# Redesigning an antibody against protein D2

The target is protein D2 isoform X3 from Bemisia tabaci.

Target sequence: MEPRWVTPIVMSPGRLFYGKIEYENHKEVAFGNDMSRWDTFDRPVKISYPAEPDAYYALIMTDPDCPSREIPTHREWQHWILVNIPGANWTQGFCLTEYIGILGYYEHAIHRYVFLLYKQPGKLKFTERVLDPRPVEMLRYKFSTRNFAKKYNFGDPLAVNFFMSEAVLKSTTAVV

Starting antibody Fv, numbered sequentially along each chain: VH: EVKLEESGGGLVQPGGSMKLSCAASGFIFILYKMDWVRQSPEKGLEWVAEIIPKEDGAAIHYAESVKGRFTVSRDDSKSSVYLQMNSLRAEDTGIYYCSGQGSYYWGQGTLVTVSA VL: QVVLTQSPGIMSASPGEKVTITCSASSSVAYVYWFQQKPGTSPKLWIYSTNNRASGVPARFRGSGSGTSYSLTISRMEAEDAATYYCQQKTRSGLTFGGGTKLEIK

Predicted complex (target, then binder):
């Protein structure tokens, strides 16, 4: 079953909240635009959203279409999770899941890479295993954004954005 | 479980050439940026080059001090990264590390000595 | 190009002392990373994304900062903390490291 926050945004272009997610080289996430694995290899460099200065926020990046949208046996793959973000200052959030960019796949499948912003009920202690950037792929699959948000009483997301990409495993030729 | 193992270091004369290799295992190599970082007593840690695989080749960047003299490459079928060093200078002397994912993983290093 | 300046270059601390090492960036950066290196070994990731301890790093280590000013703090110095510490950041044109801070036990 697709997460409801992805389906309503893609099918209903009404606004929830305005947010900006920008990668290096001025590459901006723009509600289902096409972005490459190379453009999103490192985490975003600018993130802005309207924030209450005394509130705490959580930002979640997931792939619900892993390994494919049709057969999503690893839904959702957690790419990045920041929690206890103080106000608008996203770089001061605690990184529960360190950023890993788009994975490559043997099949030519288009994936959605979804960003969700939540307001926390306050500063919280999180019990999930902290995932640094080590390539232990299995620890990141079958994440449930819905269950995570429910566990910590985040309510509905304040902002949703996403990009799409077809990530294909290809060998890199040596550059001379 | 991630392993990075550098090789190919040794003694070389100024103006000479040398090729370093780094063999990687324990991760899906094609997904990750690889870097070369060197270390000397005088300068400490100094980034040398990065290589990121992409559809039409690789994104490659070099430190200004090595640009035009060093060439980084990768062979994804062998899970290996290479550093071809030409026109070597005494200041290129140091331990050369292969690192992955923006310096999250480090090999043990290989010593390069440029001396007459 | 971003230049990272660490201070001090060398310092000593007694067991139990609070230690603070600073890293100044020539222009604003989003994150700073810290590495610990002991003689004869390769650097180890110690703090990532400014304030996250790498696996196995004791809770007495804390990273902080934003913009151009970052620090690594040891709340209570222990003998095994004697090492050289490097800060690092990423830019569009690569990685840069600070000059290192050699921390010695008194």
């Amino acid at each position: 079953m697709e997460p409801r926050w992805v389906t309503p945004i893609v099918m209903s272009p009404g606004r929830l909240f305005y947010g900006k997610i920008e990668y290096e080289n001025h590459k901006e996430v723009a509600f289902g635009n096409d972005m490459s694995r190379w453009d999103t290899f490192d985490r975003p460099v600018k993130i802005s959203y309207p924030a209450e200065p005394d509130a705490y926020y959580a930002l979640i990046m997931t792939d619900p279409d892993c390994p494919s949208r049709e057969i999503p046996t690893h839904r959702e793959w957690q790419h990045w999770i920041l929690v206890n973000i103080p106000g608008a200052n996203w770089t001061q959030g605690f990184c529960l899941t360190e950023y890993i960019g788009i994975l490559g796949y043997y099949e030519h499948a288009i994936h959605r890479y979804v960003f969700l912003l939540y307001k926390q009920p306050g500063k919280l202690k999180f019990t999930e295993r902290v995932l640094d950037p080590r390539p232990v792929e299995m620890l990141r699959y079958k994440f449930s954004t819905r269950n995570f948000a429910k566990k910590y009483n985040f309510g509905d997301p304040l902002a949703v954005n996403f990009f799409m990409s077809e990530a294909v495993l290809k060998s890199t030729t040596a550059v001379v | 479980e991630v392993k990075l193992e550098e090789s190919g270091g040794g003694l070389v004369q100024p103006g000479g050439s040398m090729k370093l290799s780094c063999a990687a295992s324990g991760f899906i190599f094609i997904l990750y940026k690889m870097d070369w970082v060197r270390q000397s007593p005088e300068k400490g840690l100094e980034w040398v080059a990065e290589i990121i695989p992409k559809e039409d080749g690789a994104a490659i960047h070099y430190a200004e001090s090595v640009k035009g003299r060093f060439t980084v490459s990768r062979d994804d079928s062998k899970s290996s990264v290479y550093l071809q060093m030409n026109s070597l200078r005494a200041e290129d002397t140091g331990i050369y590390y292969c690192s992955g994912q923006g310096s999250y993983y480090w090999g043990q290093g290989t010593l390069v000595t440029v001396s007459a | 190009q971003v230049v990272l300046t660490q201070s001090p270059g060398i310092m000593s601390a007694s067991p139990g002392e609070k230690v603070t090492i600073t890293c100044s960036a020539s222009s604003s950066v989003a994150y700073v990373y810290w590495f610990q290196q002991k003689p004869g070994t390769s650097p180890k990731l110690w703090i990532y994304s400014t304030n996250n301890r790498a696996s196995g790093v004791p809770a007495r280590f804390r990273g902080s900062g934003s913009g151009t000013s970052y620090s690594l703090t040891i709340s209570r110095m222990e003998a095994e903390d004697a090492a050289t510490y490097y800060c690092q950041q990423k830019t569009r044109s690569g990685l840069t490291f600070g000059g290192g801070t050699k921390l010695e036990i008194k």

All structures and binding outcomes here are computed, with no experiments behind them.

## The heavy-chain loops and their light-chain partners

Round 1 pairs heavy-chain P53D, where proline rests on target W38, with light-chain Y31F, where tyrosine lies against target R43, W90 and T91. Predicted affinity is higher, and both changes carry forward. F31 keeps those neighbors, so the hydroxyl seems dispensable, while D53 only grazes target T172. These contacts don't explain the gain.

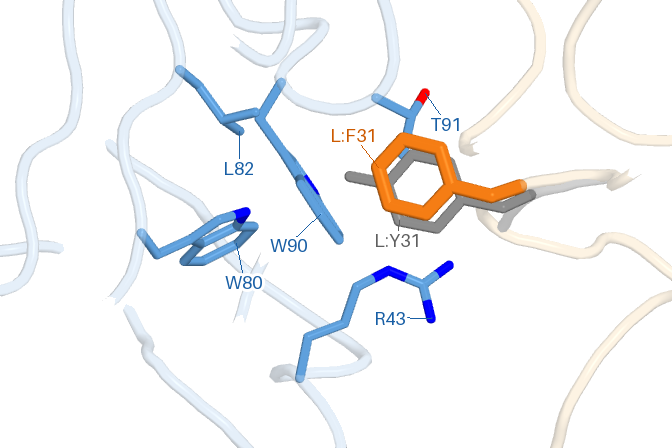
Light-chain Y31F near target R43, W90 and T91, with the old side chain gray, the new one orange and target residues blue. Here and below, any dashes link polar atoms that lie close in one sampled model; the description keeps to bonds found in a majority of the models.

Round 2 makes heavy-chain E50L and Y104G. The glutamate brushes target W38, and the tyrosine sits on target P133. The score is about level, so neither is kept. G104 loses its contact, but light-chain L45 now reaches P133, perhaps compensating.

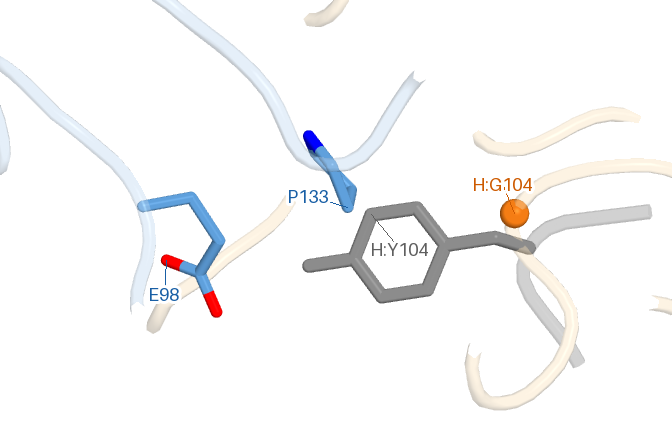
Heavy-chain Y104G beside target E98 and P133.

In round 3, heavy-chain I52M replaces an isoleucine nestled against target W38 and F41, and E55D shortens a glutamate that skims target K170. The variant is expected to be a much weaker binder, with no reliable pose. Branched isoleucine may fit those rings better than flexible methionine, though E55D could share the blame.

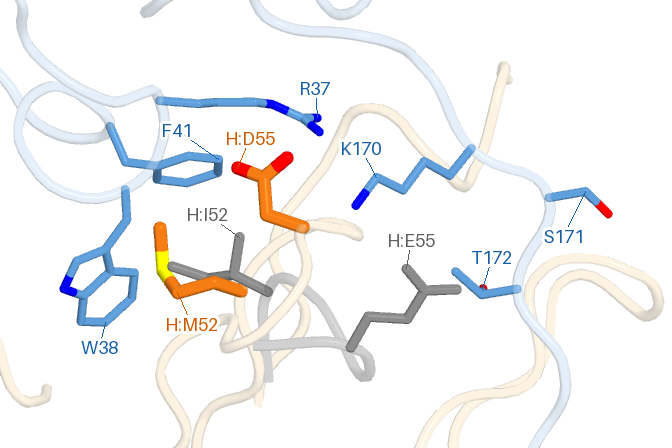
Heavy-chain I52M and E55D, overlaid on the earlier pose near target W38, F41 and K170.

Round 4 alters three tyrosines. Heavy-chain Y32W and Y105N replace rings touching target P135, with Y32 also hydrogen-bonding to target E137. Light-chain Y48F replaces one against target E98 and D132. Predicted affinity is essentially unchanged, and the round 1 design stays. W32 spans target I100 and P135, F48 keeps its neighbors, and N105 loses contact, so gains and losses may cancel.

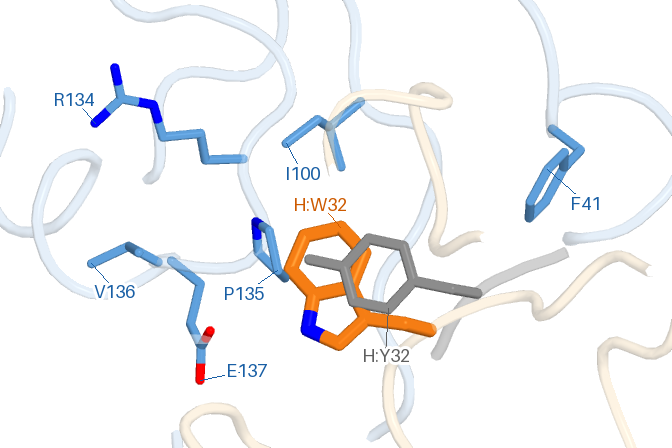
Heavy-chain Y32W among target I100, P135 and E137.

Round 5 introduces heavy-chain Q101E and light-chain S93D, at residues lightly touching target P133 and E24, respectively. The pair is far inferior by the score and yields no dependable pose. Both add negative charge, which target E24 and D132 may repel.

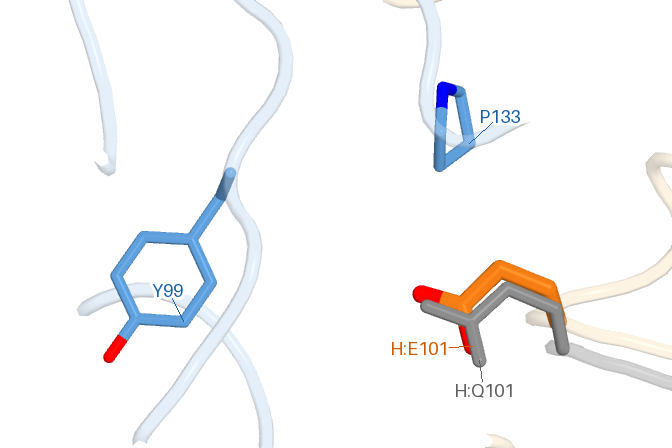
Heavy-chain Q101E near target Y99 and P133.

## Light-chain CDR-L2 and the target's C95 and E98

Round 6 combines heavy-chain K54R, at a lysine without steady contact, and light-chain S49T, at a serine hydrogen-bonded to target E98. Expected binding is about the same, and both are dropped. T49 preserves the bond and adds contact with target C95, while R54 merely skirts target K170 to T172. Such conservative swaps apparently add little.

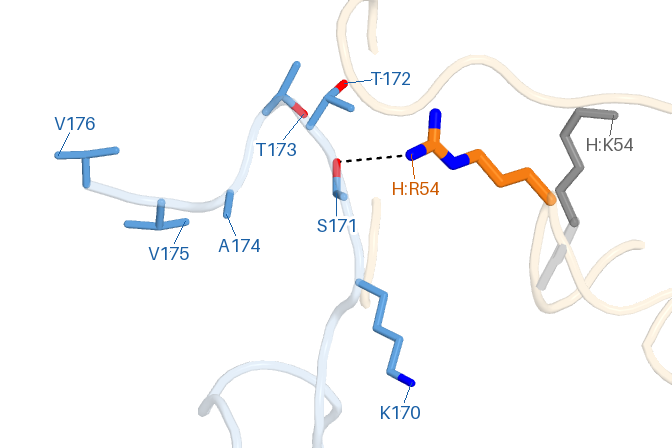
Heavy-chain K54R alongside target K170, S171 and T172.

Round 7 tries light-chain S49N at that same serine, plus heavy-chain F27S, which removes a ring from target P135. This design is superior by the score and becomes the best design so far. N49 still bonds to E98, and S27 makes no lasting contact. Heavy-chain Y104 gains contact with target R134 and a hydrogen bond to target D132. That indirect adjustment may explain the benefit, but neither change can claim it alone.

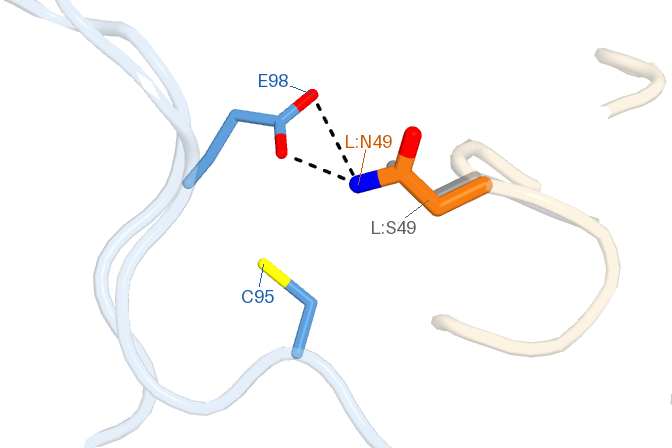
Light-chain S49N next to target C95 and E98.

Round 8 brings light-chain N51F and N52R. N51 grazes target Q92 to F94, while N52 lies against target F94 and C95 and hydrogen-bonds to the C95 backbone. Predicted affinity is far lower, and no convincing pose emerges. A compact amide suits exposed backbone, and two bulky replacements may crowd it.

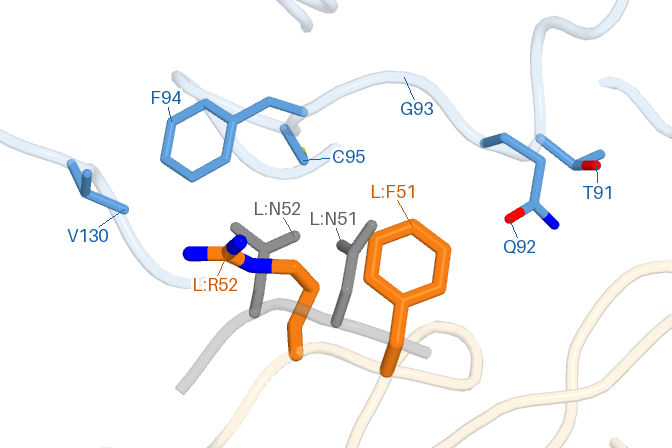
Light-chain N51F and N52R along target Q92 to C95.

## The target's F41 patch and P133 loop

In round 9, heavy-chain K33D replaces a lysine lying on target F41, and light-chain S55M replaces a serine with no stable contact. A much weaker binder is expected, and its placement is uncertain. Aspartate probably covers F41 poorly and puts negative charge near target D42, although S55M may contribute.

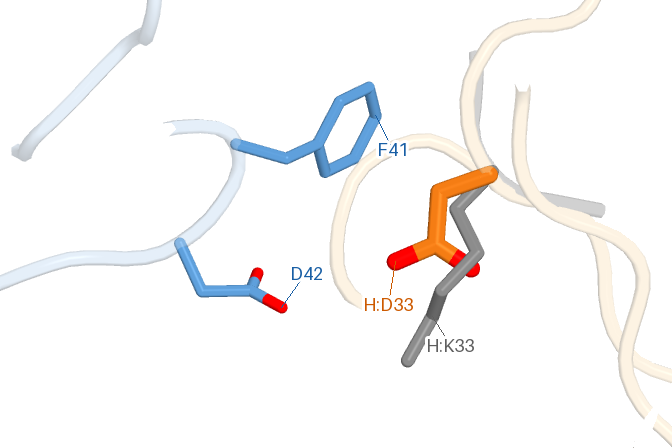
Heavy-chain K33D, overlaid on the earlier pose beside target F41 and D42.

Round 10 tests heavy-chain Y104L with light-chain K90F. Y104 now lies along target D132 to R134, hydrogen-bonding to both ends, while K90 just reaches target R43. The result is far inferior by the score, without a trustworthy pose. Leucine cannot make those side-chain bonds. Glycine was tolerated in round 2, but that was before they formed, and K90F may also be responsible.

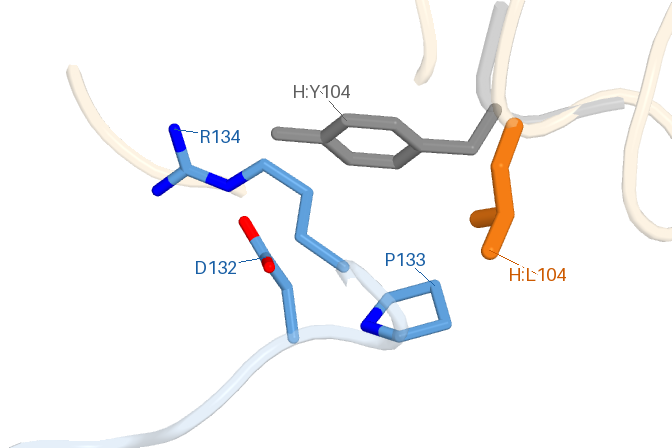
Heavy-chain Y104L, overlaid on the earlier pose at target D132, P133 and R134.

Round 11 changes the same tyrosine with heavy-chain Y104N, and adds heavy-chain I30L where isoleucine touches target K170. Predicted affinity is again much lower. The pose shifts, L30 loses contact, and N104 retains only target P133. Asparagine may be too short to replace the tyrosine's bonds in this design.

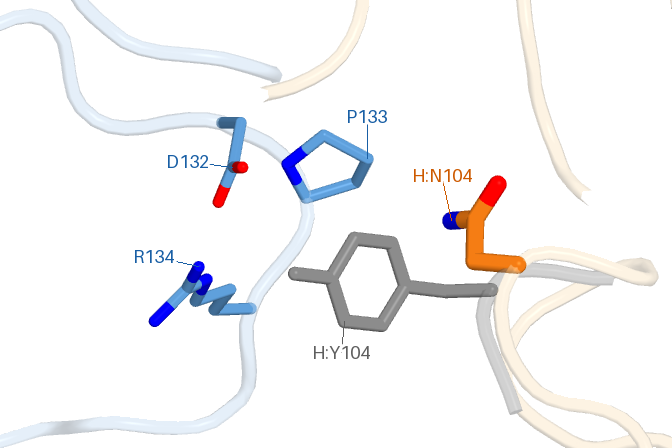
Heavy-chain Y104N facing target D132, P133 and R134.

Round 12 makes heavy-chain I30E and Q101I, plus light-chain R92I. I30 touches target K170, and Q101 now hydrogen-bonds to the target P133 backbone. R92 rests on target W38 and bonds to target E24 through backbone. The design is expected to bind more weakly, so the round 7 design stands. E30 and I101 both meet target P135, and I92 touches E24, but both hydrogen bonds are gone, a plausible cost.

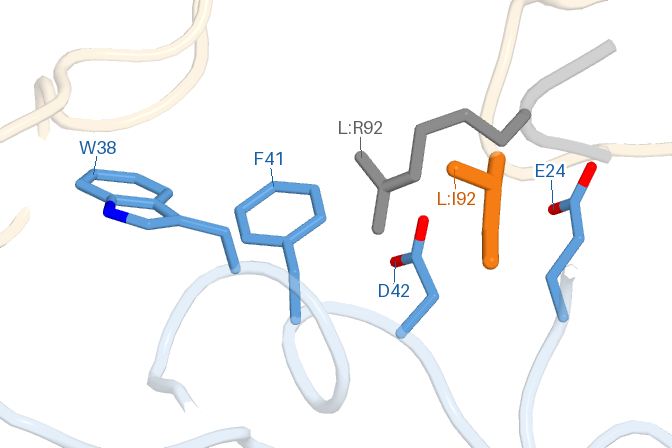
Light-chain R92I near target E24, W38 and D42.

Round 13 pairs heavy-chain Y32H, at a ring on target P135, with heavy-chain I52R, at the isoleucine against target W38 and F41. By the score, it is greatly inferior. H32 has no steady partner, and R52 keeps only F41. Alongside rounds 3 and 4, this suggests a preference for isoleucine at 52 and a large ring at 32.

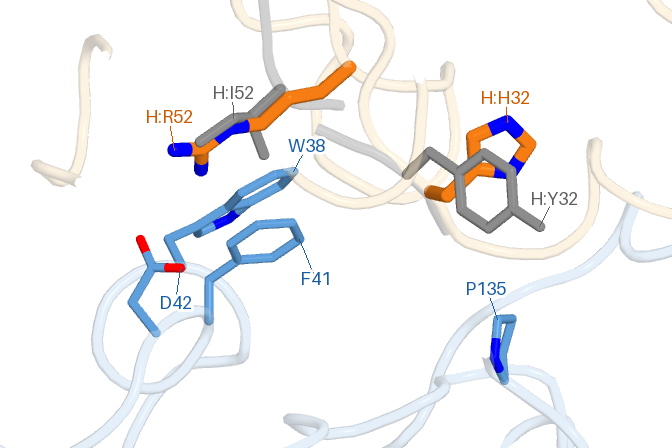
Heavy-chain Y32H and I52R with target W38, F41 and P135.

## Around the target's D42 and E98

Round 14 combines heavy-chain K33Y with light-chain Y48R and N49W. K33 lies on target F41, Y48 touches target D132, and N49 hydrogen-bonds to target E98. Predicted affinity is higher, and all three are kept.

The pose shifts. Y33 retains F41 and hydrogen-bonds to target D42. R48 forms a salt bridge with E98 and bonds to the target C95 backbone. W49 keeps the E98 bond while spreading over target R43, W80 and C95. Rings that both bury surface and donate hydrogen bonds, plus a complementary charge, probably help, though their separate shares are unknown.

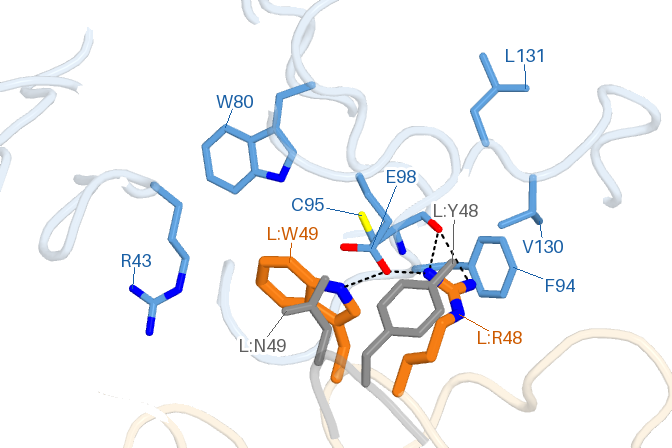
Light-chain Y48R and N49W among target R43, W80, C95 and E98.

## The whole interface

The round 14 design is the best overall, with a confidently modelled interface and much higher predicted affinity than the start. It carries heavy-chain F27S, K33Y and P53D, and light-chain Y31F, Y48R and S49W.

Its sequence is: VH: EVKLEESGGGLVQPGGSMKLSCAASGSIFILYYMDWVRQSPEKGLEWVAEIIDKEDGAAIHYAESVKGRFTVSRDDSKSSVYLQMNSLRAEDTGIYYCSGQGSYYWGQGTLVTVSA VL: QVVLTQSPGIMSASPGEKVTITCSASSSVAFVYWFQQKPGTSPKLWIRWTNNRASGVPARFRGSGSGTSYSLTISRMEAEDAATYYCQQKTRSGLTFGGGTKLEIK

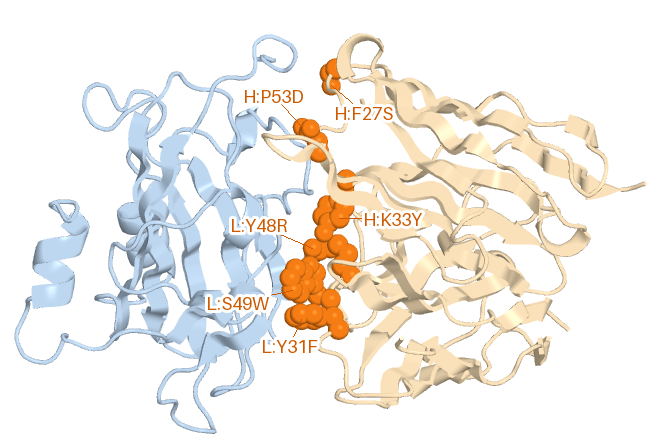
The final complex, with the target pale blue, the binder pale orange and side chains that differ from the start as orange spheres.

Every round bundles changes, so lessons about single positions are inferences. Around target E98 and C95, the predictions favor a positive charge at light-chain 48, a large hydrogen-bonding ring at 49 and a compact amide at 52. Light-chain 31 suits an aromatic ring against target R43 and W90.

At target W38, F41 and D42, they favor heavy-chain I52 and tyrosines at 32 and 33. The target's P133 loop suits heavy-chain Q101 and Y104, which combine packing with hydrogen bonds. Charges pair up too: heavy-chain D53 with target K170, and light-chain R92 with target E24 and D42.

The predictions disfavor new acids near the target's acidic residues, extra bulk at light-chain 51 and 52, long flexible replacements for heavy-chain I52, and giving up established hydrogen bonds along the P133 loop.